Client: Two sequences to start with. This is the target, the Mga helix-turn-helix domain-containing protein from Falseniella ignava: MDGRRLILRQILSETTLRKLQLIEHLDLLTNPIEEEQLAAELVVSKRTLKNDIQQINNNFDFLHIHNTCQGIYLTYAEGKNYRAIYRYFLKHELGFRLLDYIFRESNVTLEQVAKELYTSPSTIYRLVNKLNQALEFYHIKICYPSLTFDGEEVDIRFFF
And this is the starting binder, a 63-residue minibinder: NMGKAAEQLAYLYLFFGSRNPELKPILDEYLDKIENAESKEEEEKILKEAEKIVKEFEEKKKQ

Predicted complex (target, then binder):
């Protein structure tokens, strides 16, 4: 019926996307997985996998990745599940915060956005370019030099 | 598959909630609902309800 769903994962940083893929992979499993096998399936080194697990466990309070002699597996805090990650992204991930900011504010510069989001103008520039690449299929773009979106009609056509 | 509808609701909140103060608290409630959904079917139902609300809001705004 409605065959159009927005895919904006490209606005996540490469490291965040990798961690999301790790969490998604583990969420689908019913049994612990051996570390070497998991690293191979995700096409990462064992060192990268261990570092990602540590960072996930340090950054997310609603889930935990266990690395035991019986294998690697994921658990959630009471009453939580994988879907809690999307509210986390809305609050904390730079790409989502960028979109929220430019939707609320008109005619902001890269410098202003970088200052508001506590990052560099070059980081914002790179992120806007990645977002424009992702949105090109939908005929939407963020314009320079004042970071503004296309037009309101696009929102309706894009979702409905 | 897992959380696909919840991801779409997050985009709906971002694109329409950020620019429409009247929708923001409504979509925020739907984000809570979909997080607590017990099945994929319930998740999709919640998304469809939120989409209907936004669509009706946007149609009313354009009249």
């Amino acid at each position: 019926m409605d065959g159009r769903r927005l895919i904006l994962r490209q606005i996540l940083s490469e490291t965040t996307l990798r961690k999301l893929q790790l969490i998604e992979h583990l969420d689908l499993l019913t049994n612990p997985i051996e570390e070497e096998q998991l690293a191979a399936e995700l096409v990462v080194s064992k060192r990268t996998l261990k570092n990602d697990i540590q960072q996930i466990n340090n950054n997310f309070d609603f889930l935990h990745i266990h690395n035991t002699c019986q294998g690697i597996y994921l658990t959630y805090a009471e009453g939580k599940n994988y879907r809690a990650i999307y509210r986390y992204f809305l609050k904390h991930e730079l790409g989502f915060r960028l979109l929220d900011y430019i939707f609320r504010e008109s005619n902001v510069t890269l410098e202003q956005v970088a200052k508001e989001l506590y990052t560099s103008p070059s980081t914002i520039y790179r992120l806007v370019n990645k977002l424009n690449q992702a949105l090109e299929f939908y005929h939407i773009k963020i314009c320079y030099p004042s970071l503004t979106f296309d037009g309101e009609e696009v929102d309706i056509r894009f979702f409905f | 598959n897992m959380g696909k509808a919840a991801e779409q609701l997050a985009y709906l909140y971002l694109f329409f909630g950020s620019r429409n103060p009247e929708l923001k608290p409504i979509l925020d409630e739907y984000l809570d609902k979909i997080e607590n959904a017990e099945s994929k079917e319930e998740e999709e139902k919640i998304l469809k309800e939120a989409e209907k609300i936004v669509k009706e809001f946007e149609e009313k705004k354009k009249q």
Where does the binder sit?

Consultant: It is a three-helix protein lying mainly across target helices. Helix 1 does most of the work: its Tyr11, Leu14 and Phe15 meet a nonpolar patch that includes the target's Leu8, Phe96 and Phe103. Around that patch the target is charged, with Arg9, Arg83 and Arg87 facing binder acids and Asp155 facing the binder's Arg19. Treat structures and binding effects alike as predictions computed from models, not as measurements.

Client: Begin on helix 1, with Glu7 to Gly and Ala10 to Trp together. What happens?

Consultant: Predicted affinity decreases sharply, so the starting sequence remains the working design. Before the change, Glu7 pairs with the target's Arg9 and touches Tyr86, while the small Ala10 rests on Leu90. Afterwards the model can't place the binder reliably, so there are no new contacts to interpret. Losing a negative charge beside Arg9 may contribute, but the two mutations can't be separated.

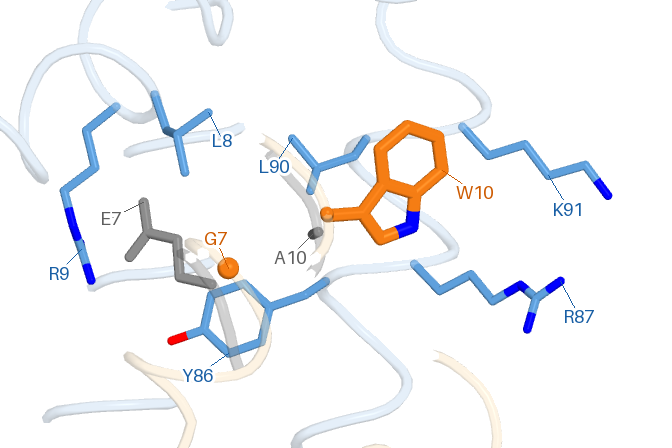
Glu7 to Gly and Ala10 to Trp, with target residues Leu8, Arg9, Tyr86, Arg87, Leu90 and Lys91; the old side chains are gray, the new ones orange and the target blue. Here and below, any dashes link polar atoms that lie close in one sampled model; the description keeps to bonds found in a majority of the models.

Client: On helix 3, what about Glu43 to Gly?

Consultant: Predicted affinity is lower, and the mutation is dropped. Glu43 forms a salt bridge with the target's Arg83; Gly43 has no side chain and makes no lasting contact. The binder's Glu35 picks up Arg87, but that doesn't make up the predicted loss. The missing charge pair is the likely reason.

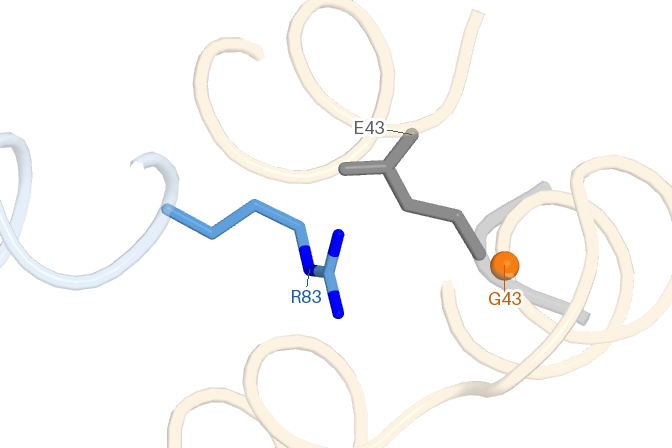
Glu43 to Gly, with target residue Arg83.

Client: Now two charged residues become nonpolar: Arg19 to Met at the end of helix 1, and Asp32 to Ile on helix 2.

Consultant: This design also has lower predicted affinity than the working design, which stays unchanged. Arg19 touches the target's Phe103 and pairs with Asp155; Met19 keeps Phe103 and adds Ile156, but has no charge for Asp155. Asp32 pairs with Arg87, whereas Ile32 only rests against it. Giving up two charge pairs probably costs more than the added nonpolar contact returns, though the shares are unknown.

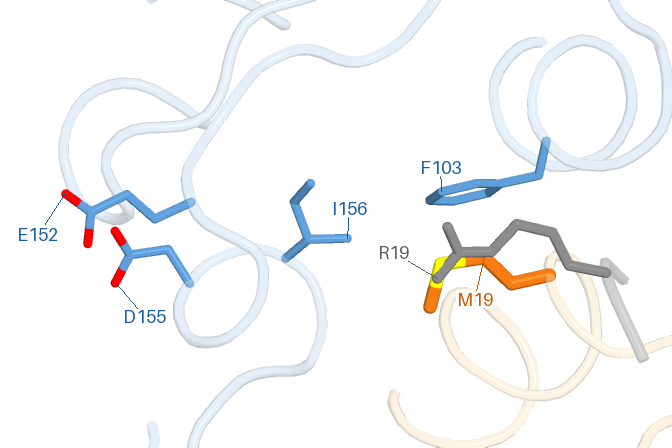
Arg19 to Met, with target residues Phe103, Glu152, Asp155 and Ile156.

Client: And the reverse, nonpolar to polar: Phe15 to Gln on helix 1 with Leu31 to Asp on helix 2?

Consultant: Predicted affinity falls a long way, and neither mutation is kept. Phe15 is buried among the target's Leu6, Leu8, Phe103, Phe149 and Phe159, and Leu31 lies against Arg87. The changed binder has no reliable modelled position. A polar Gln is a poor match for such a nonpolar pocket, which may explain much of the drop, but Leu31 to Asp could share the blame.

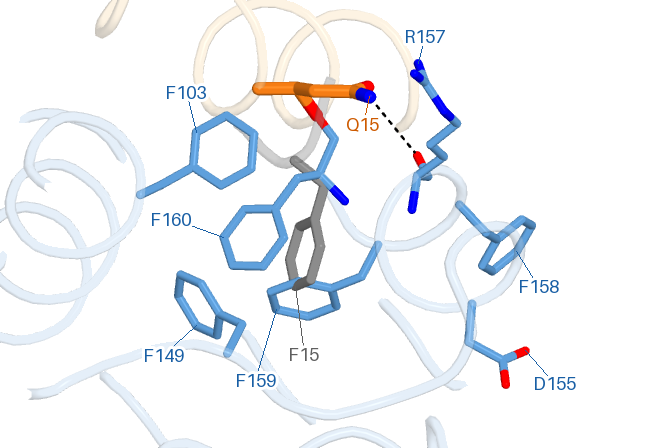
Phe15 to Gln, with target residues Phe103, Phe149, Asp155, Arg157, Phe158, Phe159 and Phe160.

Client: What does Met2 to Val do, in the loop before helix 1?

Consultant: Predicted affinity is essentially unchanged, so the working design keeps Met2. That side chain only grazes the target's Tyr82, and Val2 grazes Tyr82 and Arg83. One nonpolar residue replaces another where there is little contact to gain or lose.

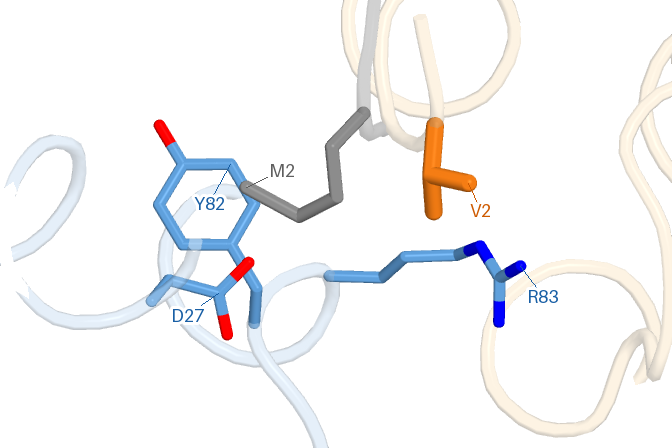
Met2 to Val, with target residues Asp27, Tyr82 and Arg83.

Client: Back to helix 3, for Glu51 to Met.

Consultant: Predicted affinity increases, and Met51 joins the working design. Glu51 lies against the target's Phe160; Met51 keeps that contact and adds the target's Met1. A nonpolar side chain plausibly suits these neighbours better than a charged one. Elsewhere, Glu7 now pairs with Arg5, while Glu44 loses its own pairing with that residue.

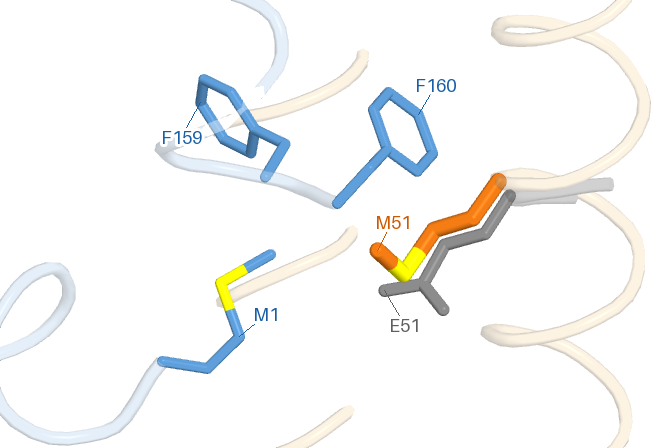
Glu51 to Met, with target residues Met1, Phe159 and Phe160.

Client: With Met51 in place, try two arginines on helix 1: Leu12 to Arg and Phe16 to Arg.

Consultant: Predicted affinity decreases, and both are left out. Leu12 and Phe16 each rest on the target's Phe159. Arg12 instead reaches Phe160, with a hydrogen bond to its backbone, but sits near Arg4; Arg16 bonds to the backbone of Arg157 and sits near that residue's like charge. Placing positive charges beside target arginines is a likely penalty, shared in unknown proportion.

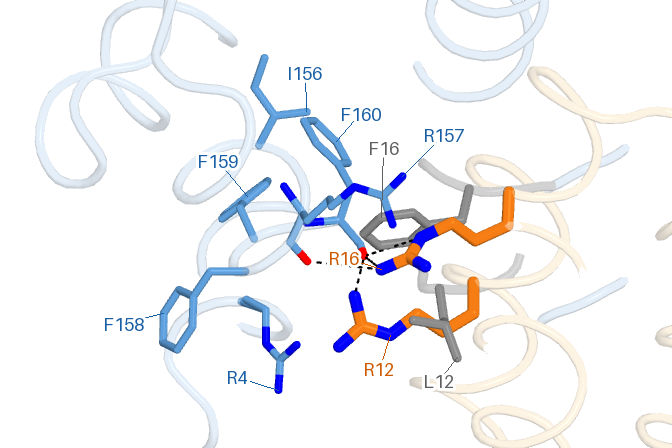
Leu12 to Arg and Phe16 to Arg, with target residues Arg4, Ile156, Arg157, Phe158, Phe159 and Phe160.

Client: A milder one: Lys24 to Arg on helix 2, positive for positive.

Consultant: Even so, predicted affinity is lower, and Lys24 stays. Both side chains lie near the like charge of the target's Arg104, and Arg24 presses against it. Farther away, Met51 loses Met1 and Val54 loses Phe160, while Gln8 and Leu12 gain Phe160. These mixed shifts don't clearly explain the result.

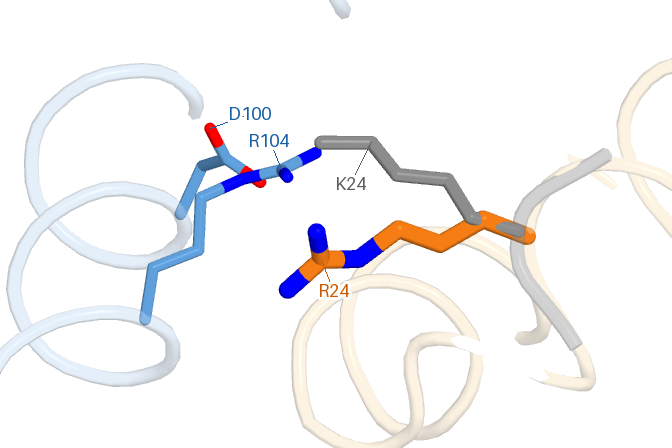
Lys24 to Arg, with target residues Asp100 and Arg104.

Client: Then Phe16 to Leu on helix 1, paired with Glu35 to Leu on helix 2.

Consultant: The pair has lower predicted affinity, so the working design is unchanged. Phe16 loses its place on the target's Phe159, and Leu16 merely grazes Arg157. Glu35 gives up its salt bridge with Lys80, and Leu35 rests on Arg83 and Arg87 instead. The whole binder also shifts in the model. Loss of the Lys80 charge pair may matter, but the contacts can't divide the effect.

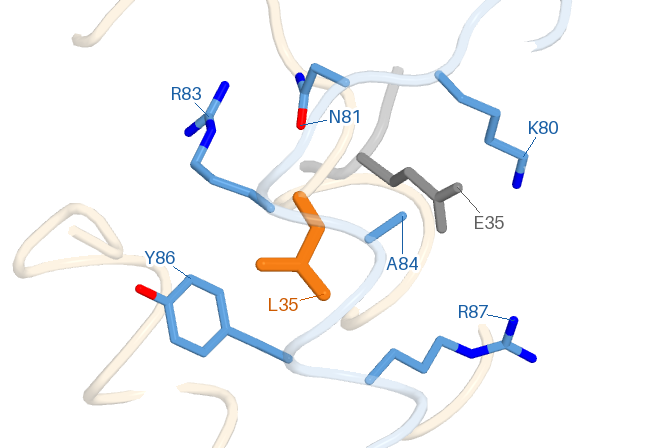
Glu35 to Leu, with target residues Lys80, Asn81, Arg83, Ala84, Tyr86 and Arg87.

Client: Arg19 again, this time to Pro?

Consultant: Predicted affinity barely moves, and Arg19 is retained. In the current model Arg19 touches the target's Phe103 without pairing with Asp155, and Pro19 still touches Phe103. That shared contact may be why little changes, even though Glu7 loses Arg5 and Tyr86 in this model.

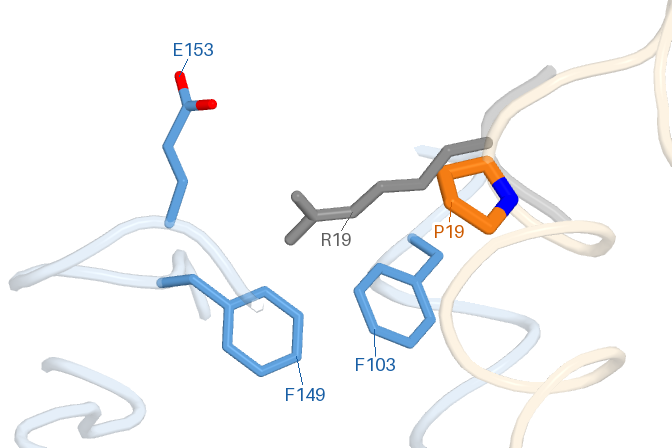
Arg19 to Pro, with target residues Phe103, Phe149 and Glu153.

Client: And Phe16 to Met, on its own?

Consultant: Predicted affinity decreases, so Phe16 stays. Phe16 rests on the target's Phe159; Met16 finds no lasting partner, although it too is nonpolar. The aromatic ring seems to matter here, though Glu7 also loses its contacts with Arg5 and Tyr86.

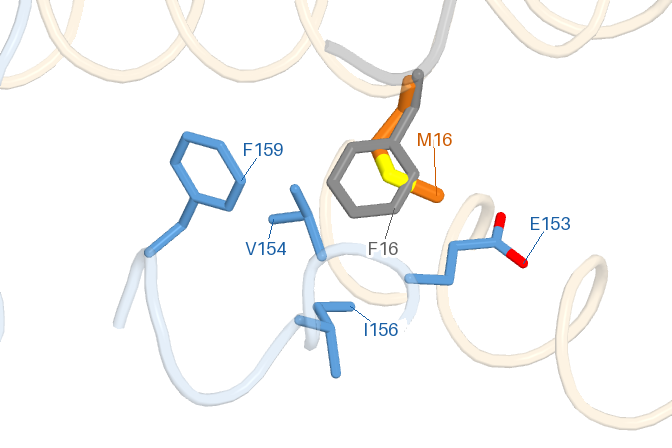
Phe16 to Met, with target residues Glu153, Val154, Ile156 and Phe159.

Client: Next, Tyr11 to Trp on helix 1 with Asp32 to Thr on helix 2.

Consultant: Predicted affinity is about level with the working design, which isn't replaced. Trp11 keeps the target's Leu8, Phe96 and Phe159 and adds Leu6, Ile11 and Leu99. Thr32 replaces the salt bridge to Arg87 with a hydrogen bond. Larger aromatic contact may offset the weaker polar link, but the pair doesn't show that directly.

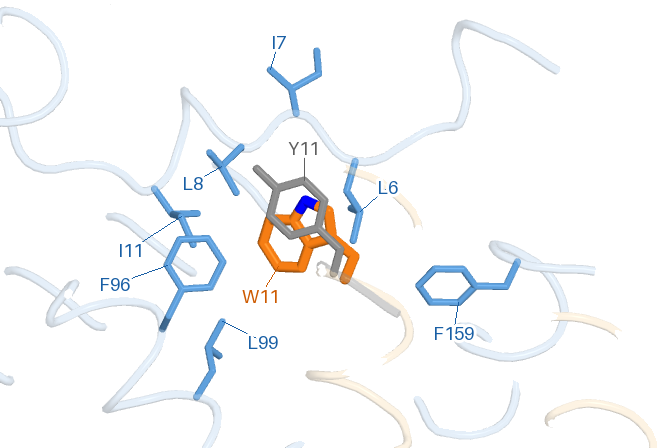
Tyr11 to Trp, with target residues Leu6, Ile7, Leu8, Ile11, Phe96, Leu99 and Phe159.

Client: What if the charge flips at the start of helix 1, Lys4 to Glu?

Consultant: There is no real change in predicted affinity, and Lys4 remains. Lys4 sits near the like charge of the target's Arg5. Glu4 rests against Arg5 but comes close to Asp2, so one like-charge neighbour may simply replace another.

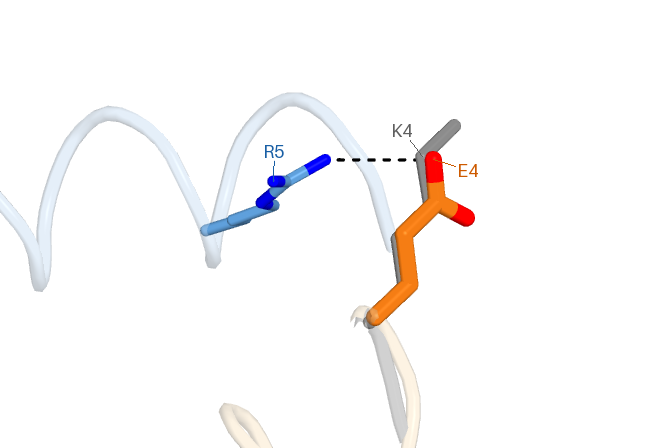
Lys4 to Glu, with target residue Arg5.

Client: Now Gln8 to Met on helix 1, together with Ala37 to Pro in the loop after helix 2.

Consultant: Predicted affinity is higher, and both mutations enter the working design. Gln8 touches only the target's Met1, while Met8 also reaches Arg5, Leu8 and Phe159. Ala37 loses a backbone hydrogen bond to Arg83, but Pro37 rests against that residue. The wider nonpolar contact of Met8 is a plausible cause; Pro37's share is unknown.

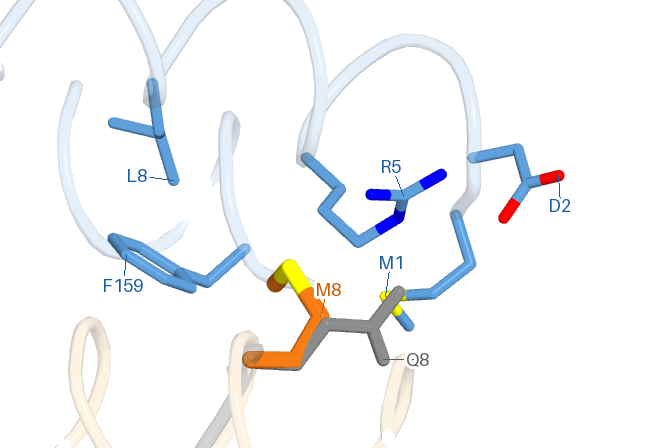
Gln8 to Met, with target residues Met1, Asp2, Arg5, Leu8 and Phe159.

Client: From that design, Gly3 to Ser in the first loop and Ser18 to Ala at the end of helix 1.

Consultant: Predicted affinity drops steeply, and neither is adopted. Ser18 hydrogen-bonds to the target's Asp100 and touches Phe103; Ala18 keeps only Phe103. Ser3 gains a backbone hydrogen bond to Tyr82. The lost polar link to Asp100 may contribute, but the contacts hardly account for so large a fall.

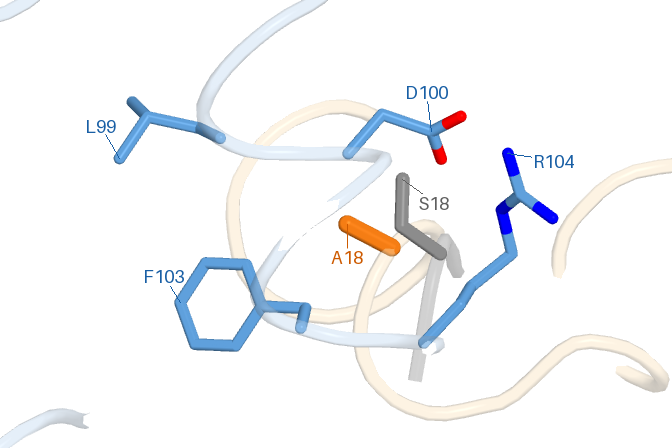
Ser18 to Ala, with target residues Leu99, Asp100, Phe103 and Arg104.

Client: And Phe15 to Arg with Glu35 to Phe?

Consultant: Predicted affinity is far lower, so the working design stands. Phe15 fills a pocket formed by the target's Leu8, Ile11, Leu99, Phe103, Phe149 and Phe159. Arg15 keeps only Phe103 and pairs with Glu153. Phe35 gives up the Lys80 salt bridge for contacts with Arg83, Tyr86 and Arg87, and the binder shifts. A charge replacing a buried ring is a likely factor, not an isolated one.

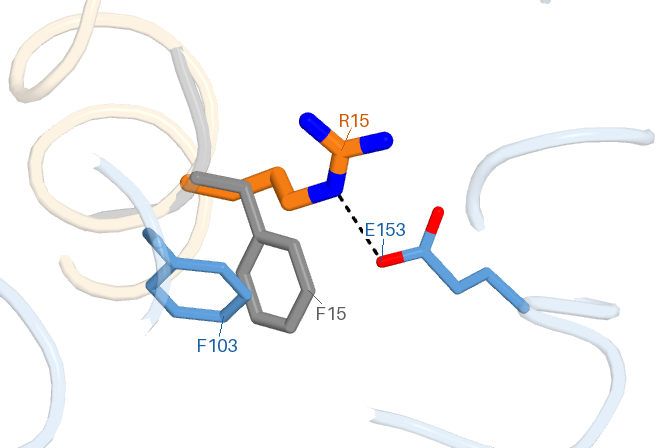
Phe15 to Arg, with target residues Phe103 and Glu153, and the old binder laid onto the new pose.

Client: Which design is best overall?

Consultant: The one carrying Met8, Pro37 and Met51, whose predicted affinity is much higher than the starting binder's: NMGKAAEMLAYLYLFFGSRNPELKPILDEYLDKIENPESKEEEEKILKEAMKIVKEFEEKKKQ

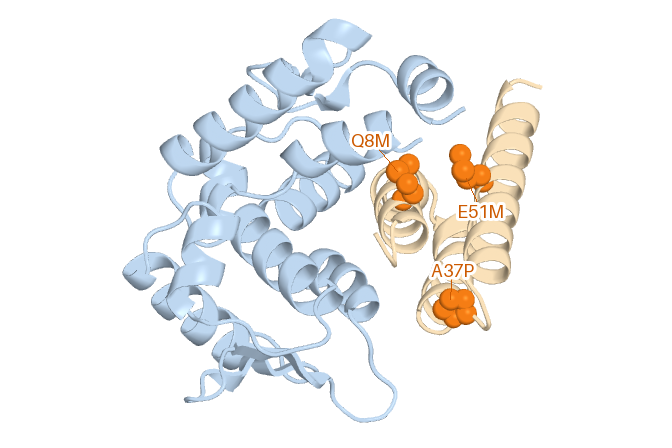
The whole final complex, with the target pale blue, the binder pale orange and the side chains that differ from the start as orange spheres.

Client: So what does this target want from a binder?

Consultant: The predictions favor a nonpolar face on helix 1. Phe16 is the clearest case, since Met alone lowers predicted affinity there and the paired Leu and Arg designs do too. Phe15 probably needs to stay aromatic, and Leu12 nonpolar, though both were changed only in pairs. Met51 helps on its own beside Met1 and Phe160; Met8 probably helps beside Leu8 and Phe159.

Around that face, the predictions favor acids facing the target's arginines. Glu43 opposite Arg83 has direct support; Glu7 and Glu35 have only paired evidence. Position 32 seems to need a polar partner for Arg87, since Thr holds level in its pair while Ile falls in its own. Keep Ser18 near Asp100 as a precaution, and keep Lys24, though its advantage over Arg is unexplained. Positions 2 and 4 tolerate the changes tried, and position 19 accepts Pro.

Avoid putting polar or charged side chains into the nonpolar pocket, adding positive charge near Arg4 and Arg157, or trading away acids that pair with arginines or Lys80.